User: The target is a DUF503 domain-containing protein from Myxococcota, possibly just one domain of it: MHVGICRFTLLISQSHSLKEKRRVLRRVRDKAKALGVTIAEVGAQDTWQRAELAFAVVAGERDRVDTLVAGVVRHCAGLDGAQLVTARREVLAFGDDWYASAADITAAWDDKAAGEGGDLSWVPSAWLSEEEP
The starting binder is an antibody Fv: VH: DVQLQESGPSLVKPSQTLSLTCSVTGDSITNNYWSWIRKFPGNRLEYMGYVEGRGITNYNPSLKSRISITRDTSKNQYYLDLNSVTTEDTATYYCANVGLDYWGQGTLVTVSA VL: DIVLTQSPATLSVTPGNSVSLSCRASQSLAGLLHWYQQKSHESPRLLIKYTSDRLSGIPSRFSGSGSGTDFTLSINSVETEDFGMYFCQQQLDLPLTFGGGTKLEIK

The predicted pose of the binder on its target:
């Protein structure tokens, strides 16, 4: 079993308000949902020119996880009004003796990533999304 | 109709700092991420890094101890400083947006004694 | 770093014939792969983004395909203006990286 975690940044060109940003993000979320993932805004919530987004995917093989992650990023970044700036991803492998529980995943959720690569500590805190203005 | 234009010296001596300017017209530099790319004589392209509108940077790890990318929002310009150059830094230098769909014309910088 | 390997390094072709240029990635890109043309003394020109999305103004004889780690740029009926360097570039992970290029030259 493999889990892919991705954080990516979209430039929202020509946005002049948080309302315009939310309109673009609604289309991004709808595209991600159609691909079977829930996207969370994990940074830049008070900035209307860019969005920092995150999601996770699960599959049996690493190659399938890599394909799903990049596919979500491609389709979300291809929407009018959005341009991909950067992406970061990590793929974690779990064996047949998988021992991760809901408690283990919840504990990793409460820890934030310090940088790129390596562990689940970078899991975005914005998955506990704050109310928009 | 974004346009980018590189400027700076075409000849730099070894151990000096290579300094280039990119002038941006048709957009505010605060509205995008701005990159430097170079092409070596053997046609190898290298992504050097970017600066975004708030001044936050990301550099290619191969250059991180020598590179600085800065910007001046009042002039709508951003800059490349590459320290301690050698002849291996001889290349054509390009400015571009982060999506790499708008490029400057490029400027050849030769590092020679 | 994601490594992109382009082949062949040089491709000699008579105008009117068709060619295919290969780009292979060290890991899956899922279509976050772009193609550039660079003629002598010019800056790179984006031809195709996201594997197959041809930019406005690019002739229809250019097409892109592929998935995962294997990508192809095809030029149907090469014209004399098409000769030059072709690069693939990935936008999945930092630092952004380019392939080593394929030189398309007249035979």
């Amino acid at each position: 079993m493999h889990v892919g975690i991705c954080r990516f940044t979209l430039l929202i060109s020509q946005s002049h308000s948080l309302k315009e940003k939310r309109r673009v993000l609604r289309r991004v979320r709808d595209k991600a949902k159609a691909l079977g993932v829930t996207i969370a805004e994990v940074g830049a919530q008070d900035t209307w020119q860019r969005a920092e987004l995150a999601f996770a995917v699960v599959a049996g093989e690493r190659d399938r996880v890599d394909t799903l992650v990049a596919g979500v990023v491609r389709h979300c970044a291809g929407l009018d009004g959005a341009q991909l700036v950067t992406a970061r991803r990590e793929v974690l492998a779990f064996g047949d003796d998988w021992y991760a529980s809901a408690a283990d995943i919840t504990a990793a959720w409460d820890d934030k990533a310090a940088g790129e690569g390596g562990d689940l500590s970078w899991v975005p805190s914005a998955w506990l999304s704050e109310e928009e203005p | 109709d974004v346009q980018l234009q590189e400027s700076g010296p075409s000849l730099v001596k070894p151990s000096q700092t290579l300094s280039l300017t990119c002038s941006v017209t048709g957009d505010s530099i605060t509205n995008n991420y701005w990159s430097w790319i170079r092409k070596f004589p053997g046609n190898r392209l290298e992504y050097m890094g970017y600066v975004e509108g708030r001044g936050i940077t990301n550099y290619n790890p191969s250059l991180k101890s020598r590179i600085s990318i800065t910007r001046d929002t009042s002039k709508n310009q951003y800059y490349l400083d590459l320290n301690s150059v050698t002849t291996e830094d001889t290349a054509t230098y390009y400015c571009a947006n982060v999506g790499l769909d708008y490029w400057g014309q490029g400027t050849l910088v030769t590092v020679s004694a | 770093d994601i490594v992109l390997t382009q082949s062949p390094a040089t491709l000699s072709v008579t105008p009117g014939n068709s060619v295919s240029l290969s780009c292979r990635a060290s890991q899956s890109l899922a279509g976050l792969l772009h193609w550039y043309q660079q003629k002598s003394h010019e800056s790179p020109r984006l031809l195709i983004k996201y594997t197959s999305d041809r930019l406005s103004g690019i002739p229809s004889r250019f097409s892109g395909s592929g998935s995962g780690t294997d990508f192809t740029l095809s030029i149907n009926s090469v014209e004399t203006e098409d000769f030059g360097m072709y690069f693939c570039q990935q936008q999945l992970d930092l630092p952004l990286t380019f392939g080593g290029g394929t030189k398309l030259e007249i035979k």
How does it sit?

Expert: Every structure and binding outcome here is computed, not measured. HC and LC mark the binder's heavy and light chains, each numbered sequentially; residues without either label are the target's.

The Fv meets a strand and a neighbouring helix. LC Q91 hydrogen-bonds to the strand's backbone at L84, HC Y33 and HC V98 pack on V85, and LC D93 forms a salt bridge with R89. LC L32 and LC Y50 lie against the helix, while HC N32 reaches L11.

User: The first trial is LC S28T/L32F. LC S28 touches D66, and LC L32 packs on V73, R74 and L84. Does it help, hurt or do neither?

Expert: It is predicted to hurt. No reliable pose emerges, so the new contacts are unknown. A rigid ring may fit poorly between helix and strand, though either mutation could be responsible.

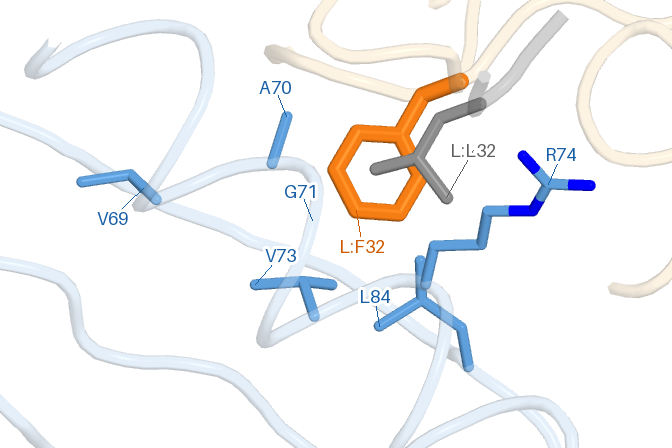
LC L32F laid onto the earlier design's pose near V73, R74 and L84, with the old side chain gray, the new one orange and target residues blue. These views use one predicted model apiece and draw its polar contacts as dashes; some don't hold up in repeat predictions, and the text doesn't count them.

User: Give a verdict on HC R54Y/LC L32I: tighter, looser or the same? HC R54 has no steady contact, and LC L32 has the three just described.

Expert: Tighter, by prediction, making this the best design so far. HC Y54 packs on W48, LC I32 keeps V73, and LC S28 gains a hydrogen bond to R89. The new aromatic contact and a compact branched residue against the helix may both contribute.

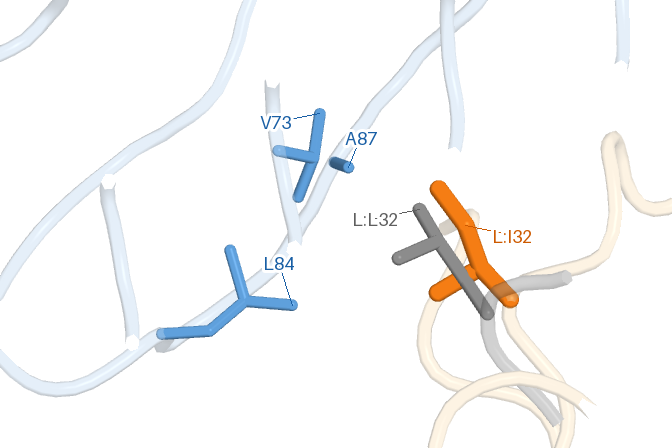
LC L32I near V73, L84 and A87, with the old binder laid onto the new pose.

User: HC N32 touches L11, and LC Y50 packs on R74 and L84. Does HC N32T/LC Y50D compromise binding relative to the best design so far?

Expert: Yes, severely in the prediction, and the pose becomes uncertain. Aspartate might seem a good partner for R74, but it probably cannot replace a ring spanning that arginine and a leucine. The HC mutation may also cost something.

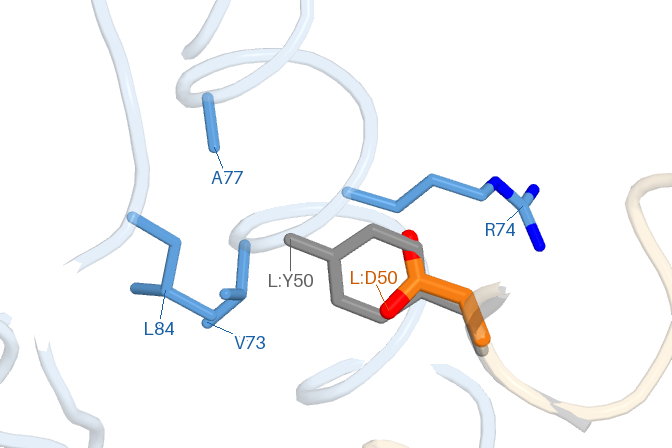
LC Y50D laid onto the earlier design's pose near V73, R74, A77 and L84.

User: Does HC I56R/LC L92Q make the association less stable? HC I56 has no steady contact; LC L92 packs on A87 and R88 and pairs with R88 backbone to backbone.

Expert: No, the modelled association becomes more stable, and both mutations carry forward. LC Q92 makes its backbone hydrogen bond with A87, and HC R56 packs on R50. With like charges brought together and several contacts lost elsewhere, the contacts do not readily explain the gain.

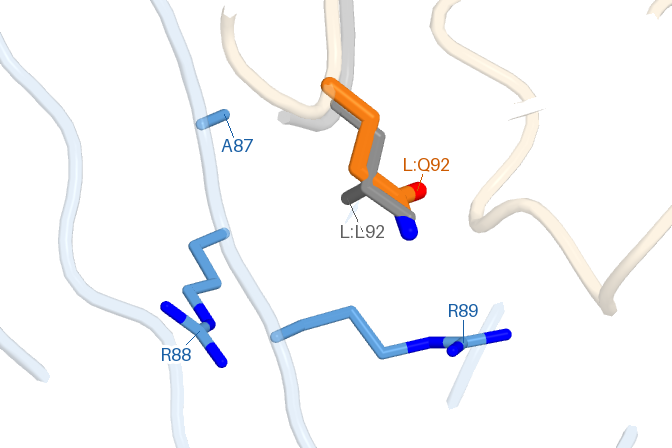
LC L92Q beside A87, R88 and R89.

User: How do you rate LC Y50R/L96I? LC Y50 still rests on R74 and L84, and LC L96 grazes V85 and T86.

Expert: It is expected to hurt badly, leaving no trustworthy pose. Arginine could repel R74, but since the design with aspartate here also fares poorly, losing the ring is the simpler inference. Neither trial changes that position alone.

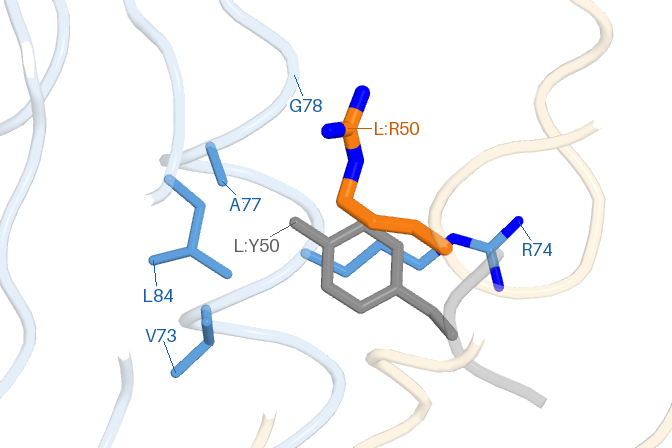
LC Y50R near V73, R74, A77 and L84.

User: Is HC I29T/Y54E tighter, looser or the same? HC I29 makes no steady contact, while HC Y54 now packs on W48 and Q49 and hydrogen-bonds to H16.

Expert: About the same in the model, so the best design so far stays. HC T29 remains off the target, and HC E54 hydrogen-bonds to the W48 backbone. That bond, with HC V98 regaining V85, may offset the ring's loss.

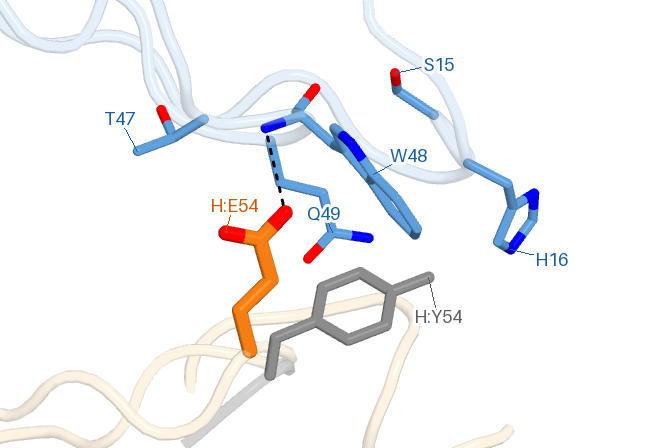
HC Y54E near H16, W48 and Q49.

User: HC Y50 packs on V85. LC Q91 packs on L84 and V85, hydrogen-bonds to both backbones, and pairs its own backbone with A87. Does HC Y50R/LC Q91S compromise binding?

Expert: Yes, the prediction is weaker. HC R50 hydrogen-bonds to the V85 backbone, but LC S91 only brushes A87. Serine is probably too short to bind the strand as glutamine does, and new HC hydrogen bonds elsewhere do not make up the difference.

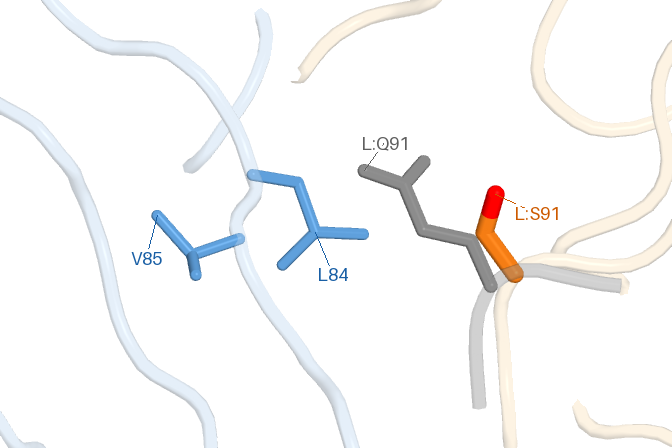
LC Q91S beside L84 and V85.

User: Does HC T30L/Y33E/Y50V with LC S28W destabilize the complex? HC T30 and HC Y33 hydrogen-bond to Q49, HC Y33 also packs on L11 and V85, HC Y50 covers V85, and LC S28 hydrogen-bonds to R89.

Expert: Yes, the computed association is less stable. HC E33 gains a salt bridge with R50, but HC L30 barely reaches Q49 and HC V50 loses contact. LC W28 packs on R62 and holds R89 only through its backbone. The lost hydrogen bonds and packing probably outweigh the new charge pair.

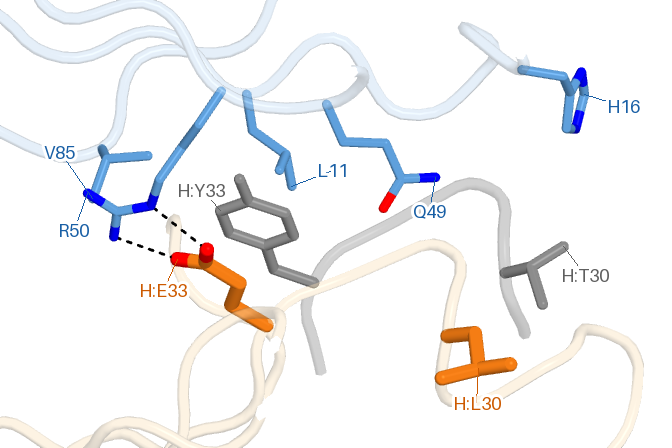
HC Y33E and HC T30L near L11, Q49, R50 and V85.

User: Rate HC I29T/Y33T/G55D/G99S. HC I29 and HC G55 have no steady contacts, HC Y33 meets L11, V85 and Q49, and HC G99 grazes Q83.

Expert: It helps in the prediction and becomes the best design so far. HC T33 keeps L11 and hydrogen-bonds to S13, while HC S99 hydrogen-bonds to the L84 backbone. HC T29 and HC D55 stay off the target. Small hydroxyl side chains seem to suit these spots, though no mutation is isolated.

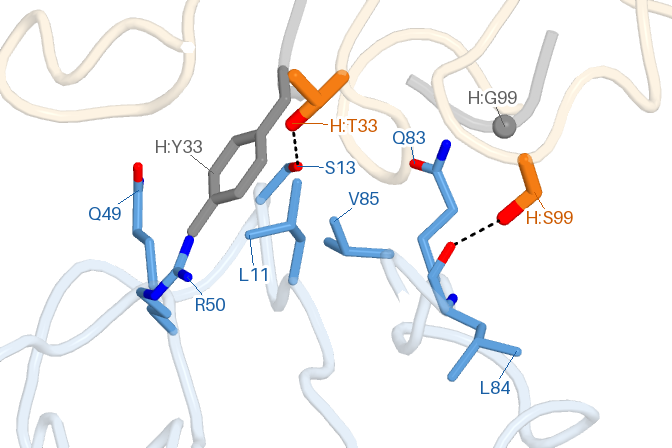
HC Y33T and HC G99S near L11, S13, Q83 and L84.

User: What is the verdict on HC S99I/LC D53Y? HC S99 has that bond to L84, and LC D53 forms a salt bridge with R74.

Expert: Looser, as modelled. HC I99 packs on Q83 and LC Y53 on R74. Both trade a polar interaction for packing, and isoleucine has no hydroxyl to offer the backbone, which may explain the decline.

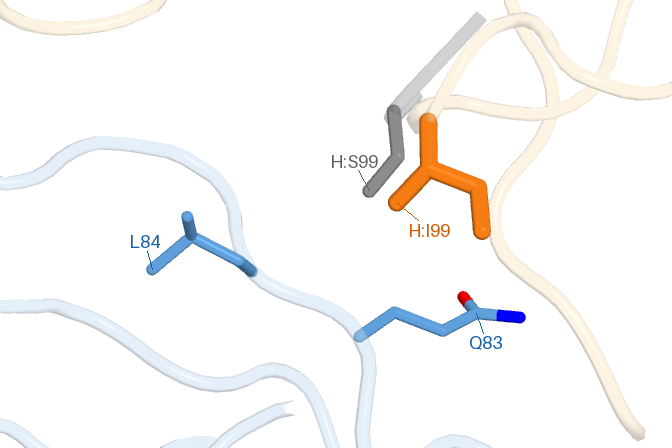
HC S99I beside Q83 and L84.

User: HC T29 is off the target, HC G53 grazes Q49, HC Y54 now grazes W48, and LC Q92 lightly touches T86 through R89. Does HC T29I/G53Y/Y54E with LC Q92L compromise binding?

Expert: Yes, it is predicted to. HC Y53 packs on T47 and Q49, LC L92 pairs with the A87 and R88 backbones, and HC I29 and HC E54 make no steady contact. HC T33 loses L11 and HC R56 loses R50, so the added ring may displace its neighbours.

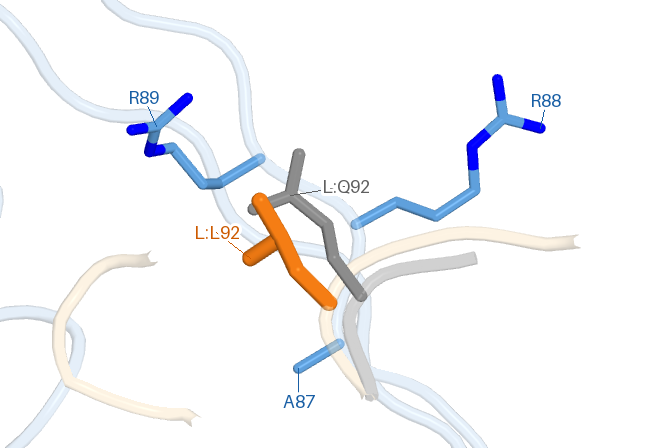
LC Q92L beside A87, R88 and R89.

User: Does HC T33F/LC Q91D make the association less stable? HC T33 holds L11 and S13, and LC Q91 grips the strand at L84, V85 and A87.

Expert: Yes, far less stable by prediction, and the pose shifts. HC F33 packs on L11, Q49, R50 and V85 but drops the S13 bond. LC D91 keeps backbone bonds to T86 and A87 while losing L84 and V85. As with serine, a shorter side chain probably cannot stand in for this glutamine.

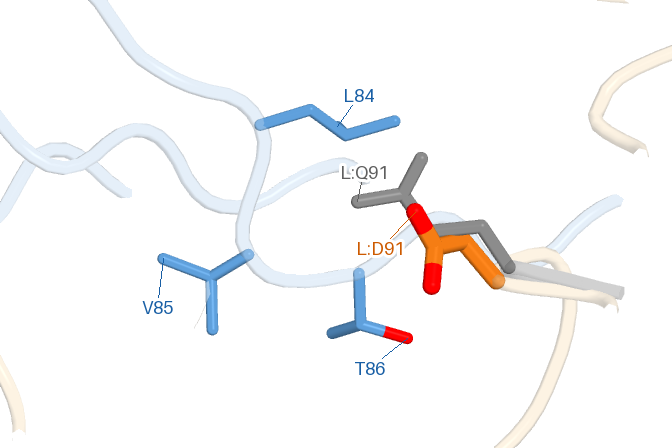
LC Q91D near L84, V85 and T86.

User: Does HC N31M with LC L29I/G31F/I32E help or hurt? HC N31 brushes S13, Q14 and Q83, LC L29 brushes D66 and R89, LC G31 grazes A70, and LC I32 packs on V73 and A87.

Expert: It hurts greatly in the model. HC M31 only grazes Q83, and LC I29 loses contact. LC F31 packs on D66, A70 and R89, but LC E32 loses V73 and LC S28 loses its bonds to R89. A charge on this hydrophobic patch and a ring crowding the loop are both plausible causes.

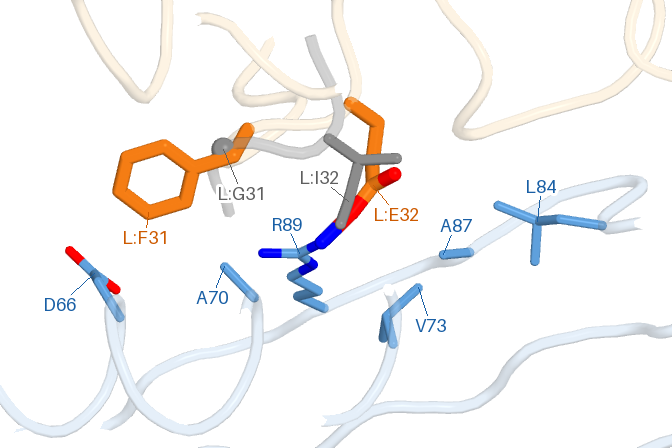
LC I32E and LC G31F near D66, A70, V73, A87 and R89.

User: Give a verdict on HC E52W/Y54W/V98S with LC S28W. HC E52 forms a salt bridge with R50, HC Y54 grazes W48, HC V98 packs on L11 and Q83, and LC S28 hydrogen-bonds to R89.

Expert: Predicted binding is much looser. HC W52 packs on L11, Q49 and R50, HC W54 brushes Q49, HC S98 hydrogen-bonds to Q83, and LC W28 lies on D66 and R89. The added bulk apparently cannot replace the salt bridge and the hydrogen bonds to R89.

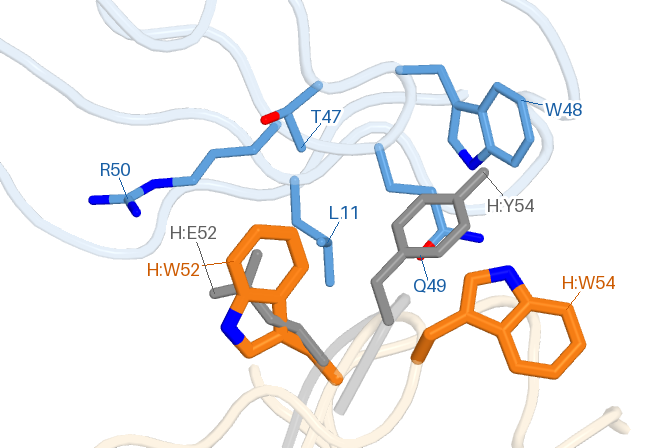
HC E52W and HC Y54W near L11, W48, Q49 and R50.

User: HC N97 barely reaches Q83, and LC D53 pairs with R74. Does HC N97L/LC D53S compromise binding?

Expert: No, it roughly matches the best design so far in the prediction and is not carried forward. HC L97 still just brushes Q83, and LC S53 hydrogen-bonds to R74. A small polar partner may be enough for that arginine.

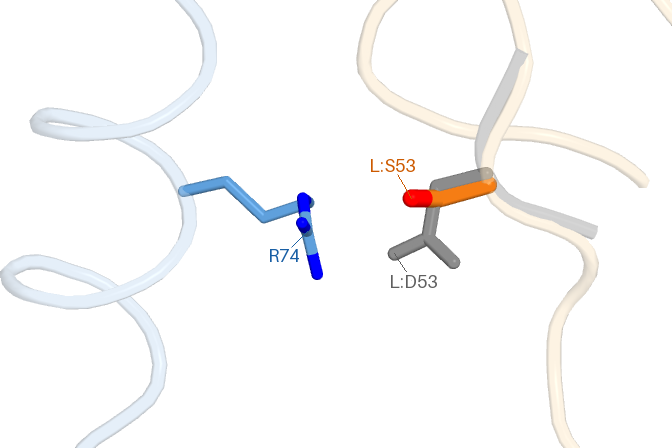
LC D53S beside R74.

User: Does HC T30S/LC G31K make the association less stable? HC T30 grazes S13, and LC G31 grazes A70.

Expert: No, it is predicted to become more stable, and both mutations are kept. HC S30 only brushes Q14, whereas LC K31 forms a salt bridge with D63, packs on D66 and hydrogen-bonds to T67. Lysine is the likelier contributor: unlike phenylalanine, it brings flexibility and positive charge to this acidic stretch of helix.

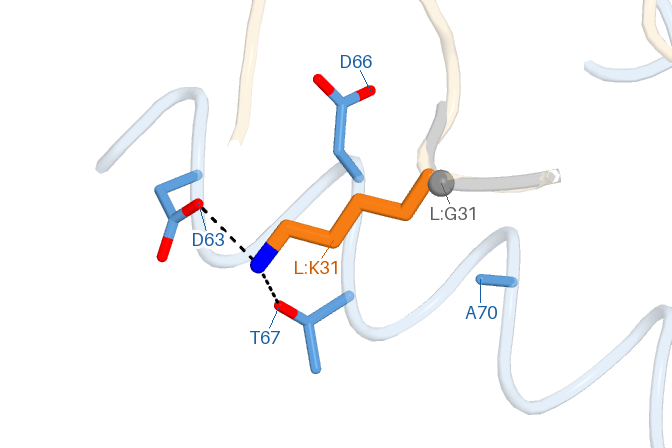
LC G31K near D63, D66, T67 and A70.

User: Which design is best overall?

Expert: That last one, predicted to bind far better than the start, with a confidently modelled interface. It carries HC I29T/T30S/Y33T/R54Y/G55D/I56R/G99S and LC G31K/L32I/L92Q.
Its sequence is: VH: DVQLQESGPSLVKPSQTLSLTCSVTGDSTSNNTWSWIRKFPGNRLEYMGYVEGYDRTNYNPSLKSRISITRDTSKNQYYLDLNSVTTEDTATYYCANVSLDYWGQGTLVTVSA VL: DIVLTQSPATLSVTPGNSVSLSCRASQSLAKILHWYQQKSHESPRLLIKYTSDRLSGIPSRFSGSGSGTDFTLSINSVETEDFGMYFCQQQQDLPLTFGGGTKLEIK

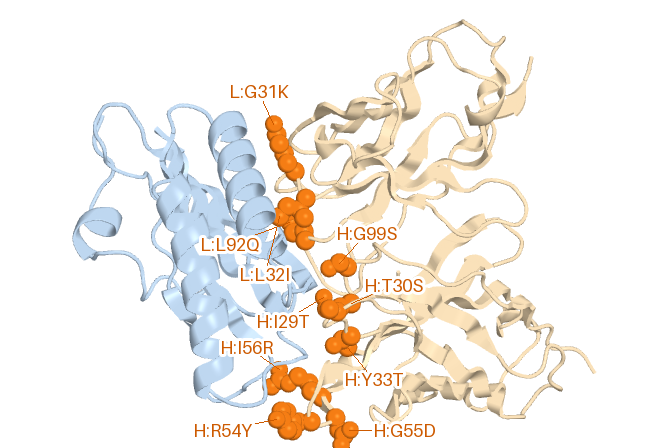
The whole final complex, with the target pale blue, the binder pale orange and side chains that differ from the start as orange spheres.

User: What does this target want from a binder?

Expert: The predictions favor hydrogen bonds to the strand backbone at L84 and V85, from the long glutamine of LC Q91 and the small hydroxyl of HC S99, with HC Y50 and HC V98 packing on V85. Along the helix, they favor a compact hydrophobe at LC 32 for V73, tyrosine at LC 50 across R74 and L84, and lysine at LC 31 for D63. HC T33 suits L11 and S13. The target's arginines take acidic or small polar partners: HC E52 for R50, LC D93 for R88, LC S28 for R89, and aspartate or serine at LC 53 for R74.

The predictions disfavor shortening LC Q91, putting a charge at LC 32 or LC 50, and trading polar interactions for bulky side chains. Every trial combines mutations, so these preferences for single positions remain inferences.